Designing an antibody Fv against a Methylobacterium DUF6894 protein

An arginine begins a run of alternating charges in a loop of the target, a DUF6894 domain-containing protein from Methylobacterium. Strands and a helix complete the site. Every structure and outcome here is a model prediction, not an experimental result.

Target: MPRFFIDLHDGTELVRDKDGYDLPSLEAARSQAVKIMTRIAQGLSDRPGRQDYIAAVRDDAGVVRMRFRVSLDAGPVG

Starting Fv: VH: QVQLVQSGAEVKKPGASVKVSCKASGYNFIIQAFHWVRQAPGQGLEWMGTISNILEKINYAQKFQGRVSMTRDTSTSTVYMELSSLRYEDTAVYYCARLFEQTKGLPYYKRENARDYWGQGTLVTVSS VL: QSVLTQPASVSGSPGQSITISCTGTSSDTRYIDYISWYQQHPGKAPKLMIYEVSKRPSGVSSRFSGSKSGNTASLTISGLQAEDEADYYCFSDADGLPPVFGGGTKLTVL

A model of the two together, with the target as the first chain:
């Protein structure tokens, strides 16, 4: 079973996935990353201002295969 | 501004359990990973485990496997470390920490200076 | 015994340079590939001094430097000062390996 690693950062904080996920394909890794990014997006609704988070999917050779971004820019109009 | 505030000192008898709390503020709690590190009097630092909130992963040092449990409460932005079957040798200061993560092979959106954050430590004394 | 070996103590005089070593004892050389160094004064939490072998966080004096050769990482403190007297730990947190601290080195400034 291939192994993929899903790292997260916001420009100041990094969570490195040191264990990874055993997933059958890159498409399955995409789905896992989307689930993680959905959890992040839900947390954004509890915090004002600009929030950017990036996920990177690495394969077992250490090569980044995909990148995801969730952005929220909430503020007063004017 | 990241802060990690731990629960107060505890005295326990051998065979009991202790649960140390670590409340985080100043950043998005759910996307953080926390380490637990202990230090017996006059001794070195010893890594106990890591809880990654967003990845839903927990890793324990083999030495503590079966005796340690790490949990979280997102509603209070708090992580916990519980150590059971306490022995005299478990007398130590217990730290929670957000340690610097290696950036090897990762794409950079924006670079920040490396930082780690430590709680103030919690003394757990095991005595009869 | 840790998979990272440090001398128990080192000493130096003000103004001198000293080096603290951190040598891997495991056959898995990944333990030494990305080393951090922590300084700890009595009664205080550790402070990050060097990360990724040789990089310094903002606010850490340029007197502190790190390097690696073979299976040994080194922390060098130049222009030794009284406030450098502390315990120093190397730390490894490599992919696929458990995080581990070295046994620590007590630096005495004479």

Numbering is sequential along each chain. Each variant is built on, and compared with, the best design so far, called the baseline.

1. Problem: How should heavy-chain Y27R/K57H rank against the baseline in predicted binding? Solution: Above it, so both edits carry forward. In CDR-H2, H57 trades lysine's salt bridge with target D17 for a hydrogen bond and lies against target D19, G20 and Y21, a patch that may suit a flat ring. In CDR-H1, R27 replaces a noncontacting tyrosine but approaches the like-charged target R47. Neither edit can be credited separately.

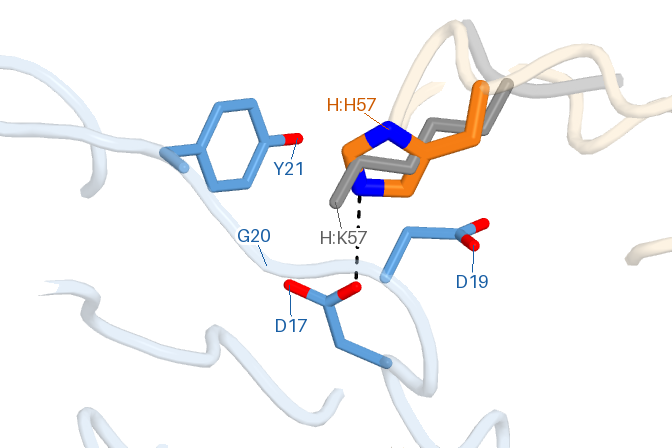
Heavy-chain K57H beside target D17, D19, G20 and Y21, with the old side chain gray, the new orange and target residues blue. Dashes in these pictures mark polar contacts in a single prediction; some don't hold up in repeat predictions, and the text doesn't count them.

2. Problem: Does heavy-chain N28I/A33L improve predicted affinity? Solution: No, it is about equal, and the baseline stands. In CDR-H1, isoleucine cannot keep N28's hydrogen bonds to target D10 and Y53, while L33 reaches target V15 more fully than alanine does. The nonpolar gain may offset the polar loss.

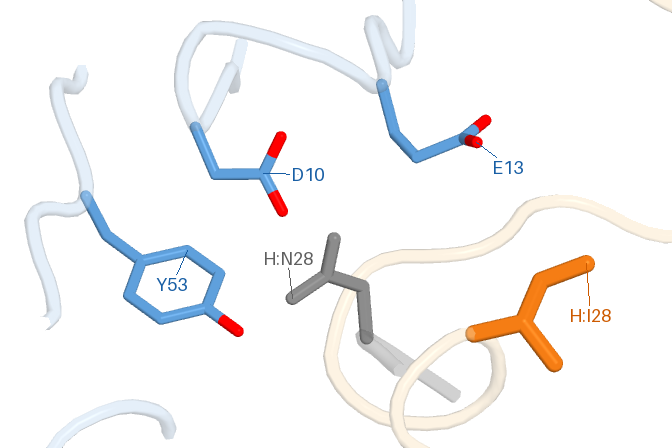
Heavy-chain N28I with target D10, E13 and Y53.

3. Problem: Does modelled binding get better or worse with heavy-chain I31V/L55K? Solution: Worse, most likely. The shorter V31 in CDR-H1 keeps target L8, I40 and Y53 but loses V15. In CDR-H2, K55 still meets target D17 but gives up leucine's contact with target L8 and its backbone hydrogen bond to Y21. Both edits plausibly loosen the fit against nonpolar residues.

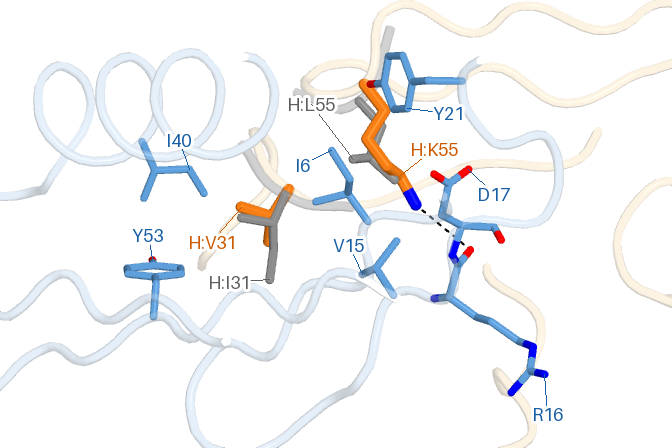
Heavy-chain L55K and I31V with target I6, V15, R16, D17, Y21, I40 and Y53.

4. Problem: Does heavy-chain E56K/light-chain D95N do anything to predicted binding? Solution: Yes, it weakens it greatly. E56 forms a salt bridge with target R39, where lysine brings a like charge. D95, in CDR-L3, pairs with target R16 and R58, whereas neutral asparagine only hydrogen-bonds to R16. Losing charge complementarity in both places is the likely cause.

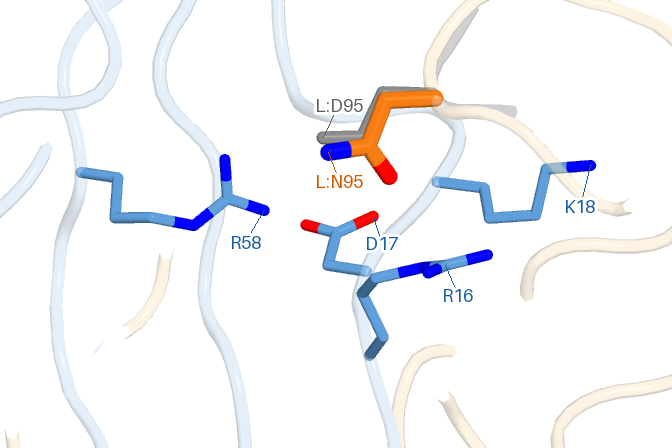
Light-chain D95N with target R16, D17, K18 and R58.

5. Problem: Would ordering heavy-chain Y117W/light-chain D95G be expected to give a better binder? Solution: No, a worse one. Either ring at CDR-H3 position 117 only grazes target E13. Glycine at 95 abandons the salt bridges to target R16 and R58, and heavy-chain E101 loses contact with target L14, V15 and R16. The missing carboxylate is the likelier culprit.

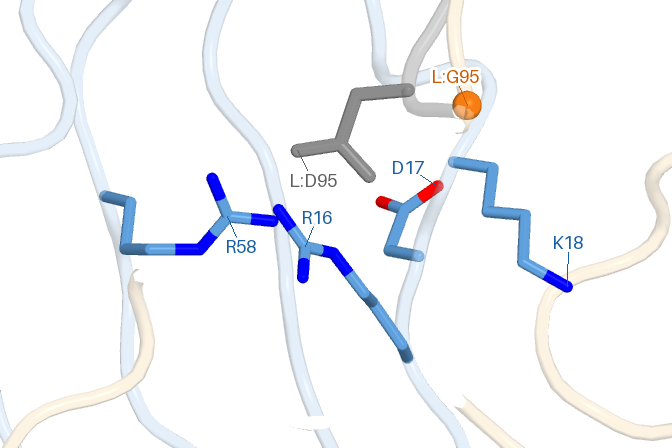
Light-chain D95G with target R16, D17, K18 and R58.

6. Problem: Where should light-chain D93S/G96L rank in predicted binding? Solution: Above the baseline, and both CDR-L3 edits are kept. S93 surrenders aspartate's salt bridge with target K18. L96 preserves glycine's backbone hydrogen bond to that lysine and adds a side chain against target R3, F5 and D19. Covering this patch may outweigh the lost charge pair.

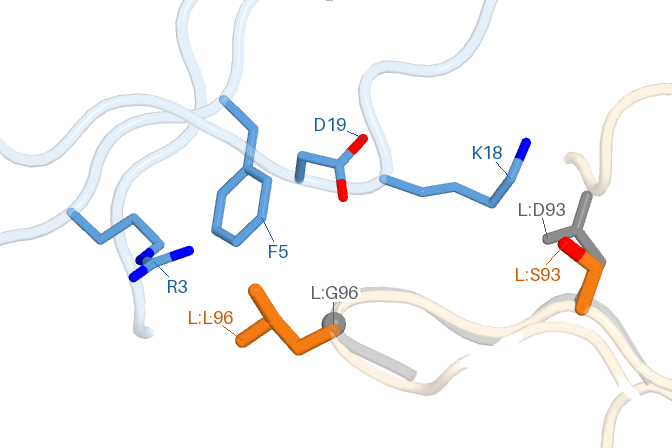
Light-chain G96L and D93S with target R3, F5, K18 and D19.

7. Problem: Does heavy-chain I31P/L106H give better computed affinity? Solution: No, poorer. Proline retains target I40 and Y53 but loses L8 and V15, and nearby heavy-chain N28 loses its hydrogen bonds. In CDR-H3, H106 gains a hydrogen bond to target D7 and keeps L14, but lacks leucine's reach to target R16 and R58. Reduced coverage at either position could explain the decline.

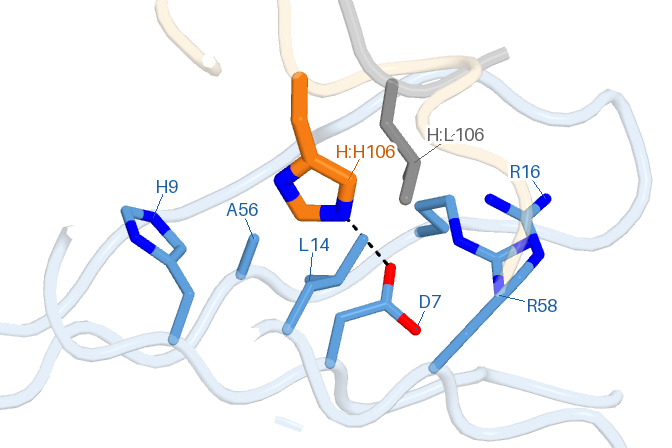
Heavy-chain L106H with target D7, H9, L14, R16, A56 and R58.

8. Problem: Is binding predicted to get better or worse with heavy-chain Y109F/light-chain I35L/S93W? Solution: Worse, most likely. F109, in CDR-H3, keeps tyrosine's contacts with target H9 and L14 and adds G11, T12 and E13. W93 rests on target K18, which serine only brushes. Position 35, in CDR-L1, stays clear of the target. These contacts do not explain the drop.

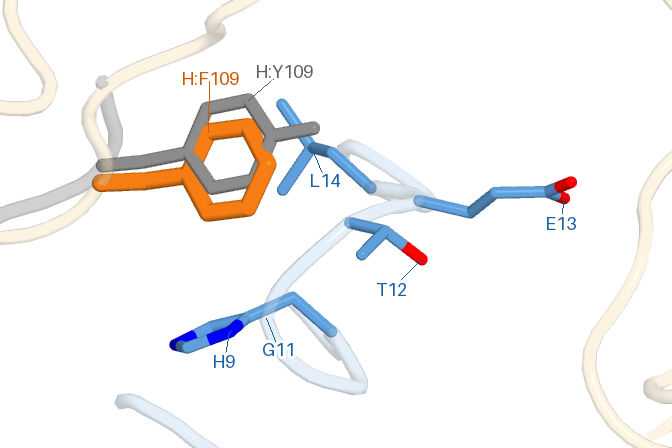
Heavy-chain Y109F with target H9, G11, T12, E13 and L14.

9. Problem: Does heavy-chain A33S/light-chain S93W affect modelled binding at all? Solution: Yes, it weakens it. Tryptophan again lies against target K18, while S33 just skims target V15, which alanine does not steadily contact. Heavy-chain I31 loses target L8. A polar hydroxyl may suit this nonpolar neighborhood poorly, though the pair leaves the cause open.

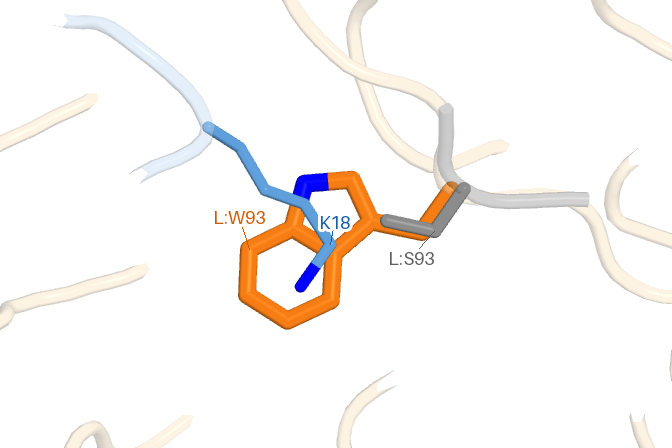
Light-chain S93W with target K18.

10. Problem: Would ordering heavy-chain I30N/light-chain L96I give a better predicted binder? Solution: No, an equivalent one, so the baseline stays. Position 30, in CDR-H1, exchanges a faint contact with target R39 for one with G43. I96 reproduces leucine's contacts with target R3, F5 and D19 and the backbone bond to K18, suggesting either branched side chain fits.

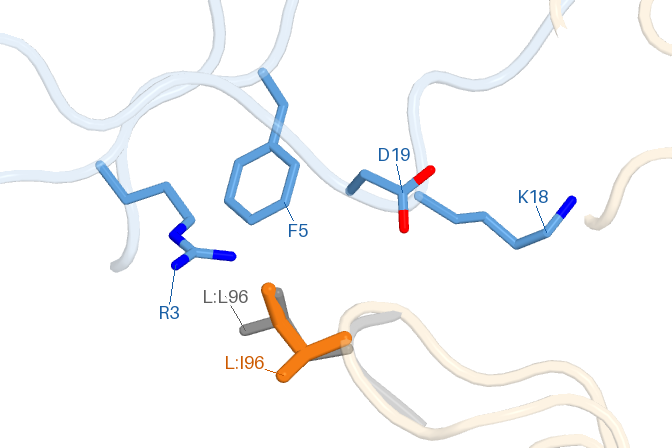
Light-chain L96I with target R3, F5, K18 and D19.

11. Problem: How should heavy-chain H57N/E101L rank in predicted binding? Solution: Far below the baseline. N57 loses histidine's hydrogen bond to target D17 and its seat on G20 and Y21, hardly reaching D19. In CDR-H3, L101 touches target K18 but cannot form glutamate's salt bridge, and leaves target L14, V15 and R16. Both edits probably loosen the hold on the charged loop.

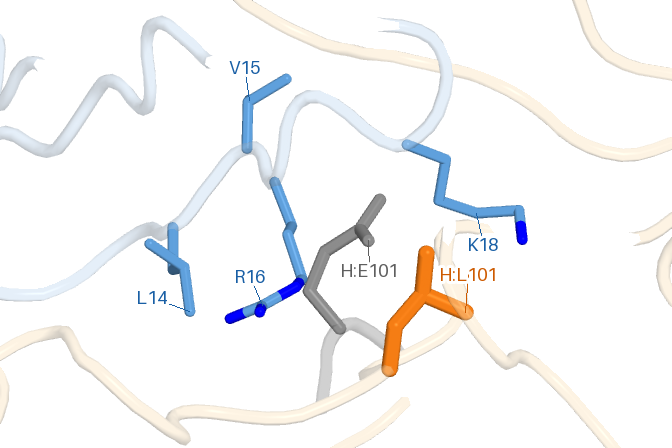
Heavy-chain E101L with target L14, V15, R16 and K18.

12. Problem: Does heavy-chain E101D/L106V raise predicted affinity? Solution: No, it is about equal, and neither edit is kept. D101 loses target L14 and V15 but preserves the K18 salt bridge and hydrogen-bonds to the R16 backbone. V106 retains only target L14, giving up D7, R16 and R58. Shortening seems tolerable when each side chain keeps its chemical character.

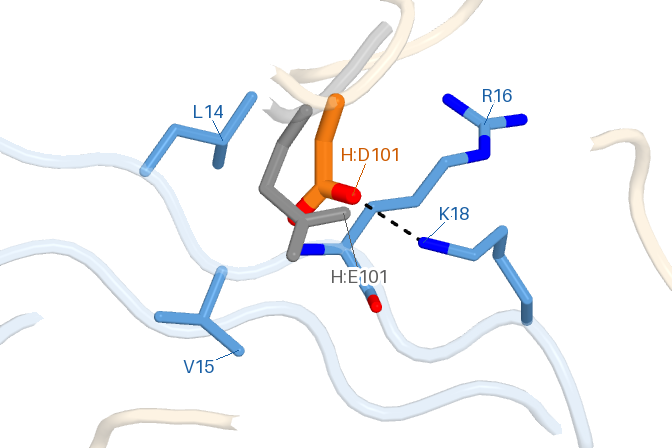
Heavy-chain E101D with target L14, V15, R16 and K18.

13. Problem: Does computed binding get better or worse with heavy-chain G105D/N113D? Solution: Most likely neither, leaving the baseline unchanged. In CDR-H3, G105 only skirts target R58 and G62, whereas D105 forms a salt bridge with target R16. However, heavy-chain K104 loses its backbone hydrogen bond to R16, possibly cancelling the gain. Position 113 makes no lasting contact either way.

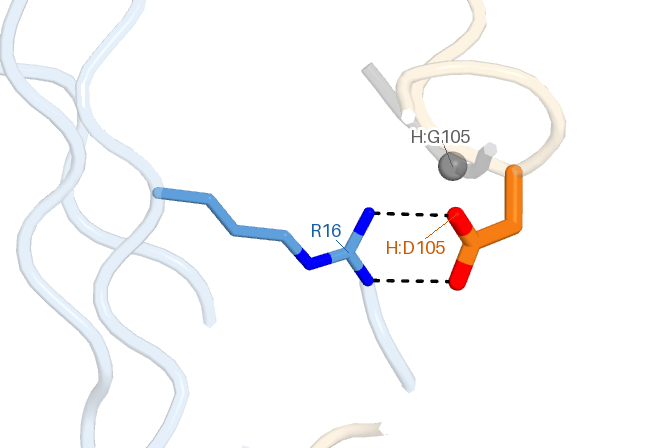
Heavy-chain G105D with target R16.

14. Problem: Does heavy-chain K104Q/light-chain D95Y do anything to predicted binding? Solution: Yes, it weakens it. Q104 keeps lysine's backbone hydrogen bond to target R16. Y95 lies against target F5, R16 and K18 but replaces the salt bridges to R16 and R58 with neutral hydrogen bonds. Extra surface apparently cannot substitute for the charge.

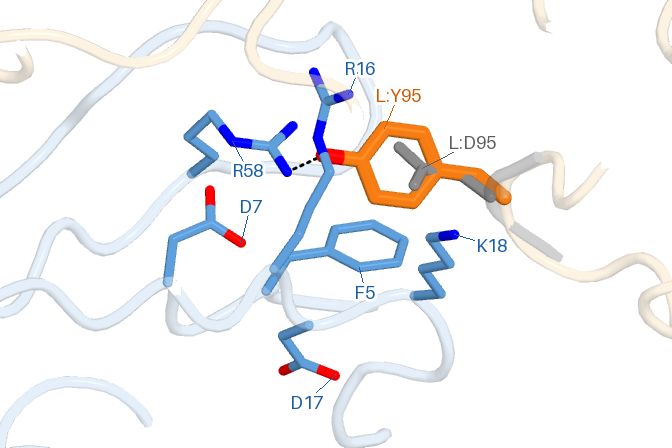
Light-chain D95Y with target F5, D7, R16, D17, K18 and R58.

15. Problem: Would ordering heavy-chain I31F/light-chain D95E be expected to yield a better binder? Solution: No, a worse one. F31 keeps isoleucine's contacts and adds target H9 and E13, while E95 preserves the salt bridges to target R16 and R58. The contacts give no clear explanation. Either larger side chain may fit awkwardly, so charge alone may not suffice at 95.

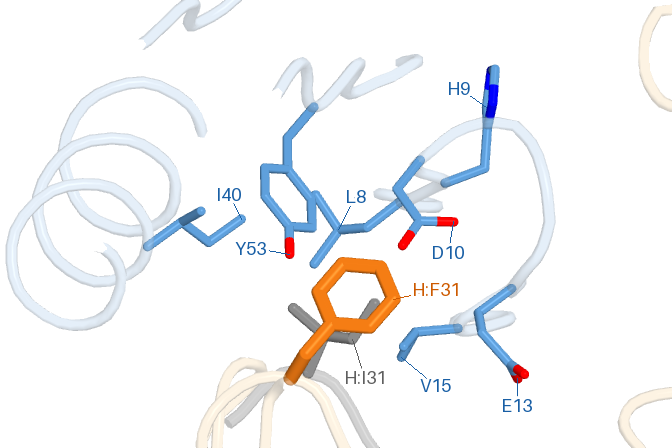
Heavy-chain I31F with target L8, H9, D10, E13, V15, I40 and Y53.

16. Problem: Where should heavy-chain G105D/Y109F rank in predicted binding? Solution: Level with the baseline, which stays. This time D105 only grazes target R16, so its earlier salt bridge looks unreliable. F109 keeps target H9 and L14 and adds D7 and A56. Its extra contacts differ from those in variant 8, and neither set comes with a benefit.

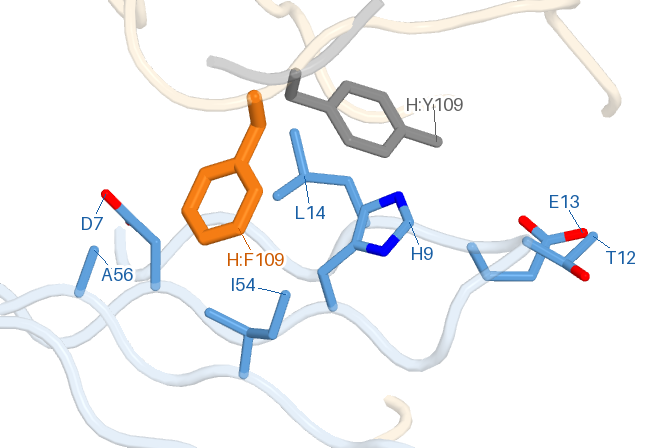
Heavy-chain Y109F with target D7, H9, T12, E13, L14, I54 and A56.

17. Problem: Does heavy-chain S52N/Y108R/light-chain S93W give better predicted affinity? Solution: Yes, and all these edits are kept. W93 rests on target K18 and now adds a backbone hydrogen bond to it. N52, in CDR-H2, newly brushes target V15, while CDR-H3 position 108 still makes no steady contact. Elsewhere, heavy-chain R27 gains a salt bridge with target E13 and I30 meets target L44 and Y53, as N28 loses its hydrogen bonds. Because W93 also appears in losing variants, the gain probably depends on the combination.

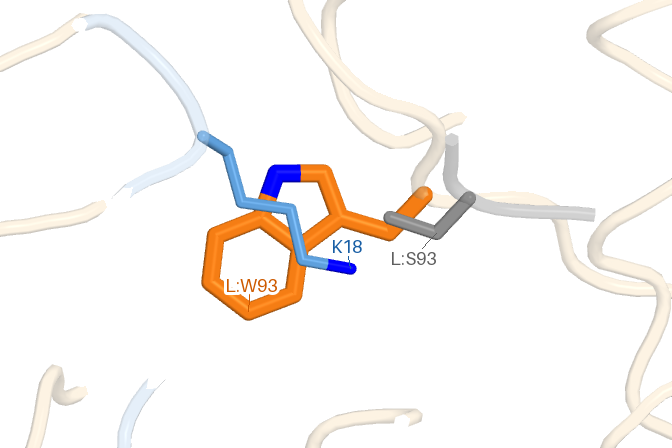
Light-chain S93W with target K18.

Variant 17 is the overall best, with a confidently modelled interface and far better predicted binding than the start. It carries heavy-chain Y27R/S52N/K57H/Y108R and light-chain D93W/G96L.

Final Fv: VH: QVQLVQSGAEVKKPGASVKVSCKASGRNFIIQAFHWVRQAPGQGLEWMGTINNILEHINYAQKFQGRVSMTRDTSTSTVYMELSSLRYEDTAVYYCARLFEQTKGLPRYKRENARDYWGQGTLVTVSS VL: QSVLTQPASVSGSPGQSITISCTGTSSDTRYIDYISWYQQHPGKAPKLMIYEVSKRPSGVSSRFSGSKSGNTASLTISGLQAEDEADYYCFSWADLLPPVFGGGTKLTVL

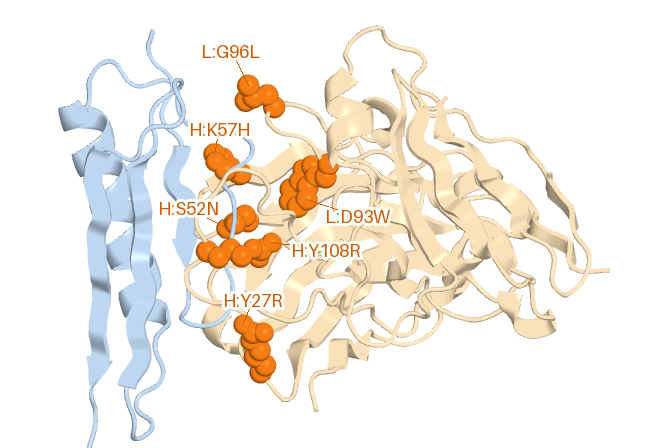
The whole final complex, with the target pale blue, the binder pale orange and side chains that differ from the start as orange spheres.

The predictions favor matched charges around a nonpolar center, though no edit is tested alone. Aspartate at light-chain 95 faces target R16, glutamate at heavy-chain 56 faces target R39, and arginines at heavy-chain 27 and 98 meet target E13. An acid at heavy-chain 101 also looks preferable, although its salt bridge to target K18 is absent from the final model.

The favored nonpolar residues are heavy-chain I31 against target L8, V15, I40 and Y53, heavy-chain L55 against target L8, and leucine or valine at heavy-chain 106 against target L14. Leucine or isoleucine at light-chain 96 covers target F5. Histidine at heavy-chain 57 suits target D17 and Y21, while tryptophan at light-chain 93 helps, if at all, only in context.

The predictions discourage replacing light-chain D95 or heavy-chain I31, putting a positive charge at heavy-chain 55 or 56, and stripping heavy-chain 57 of its ring together with 101 of its charge. Added contact alone is a poor guide to predicted binding against this target.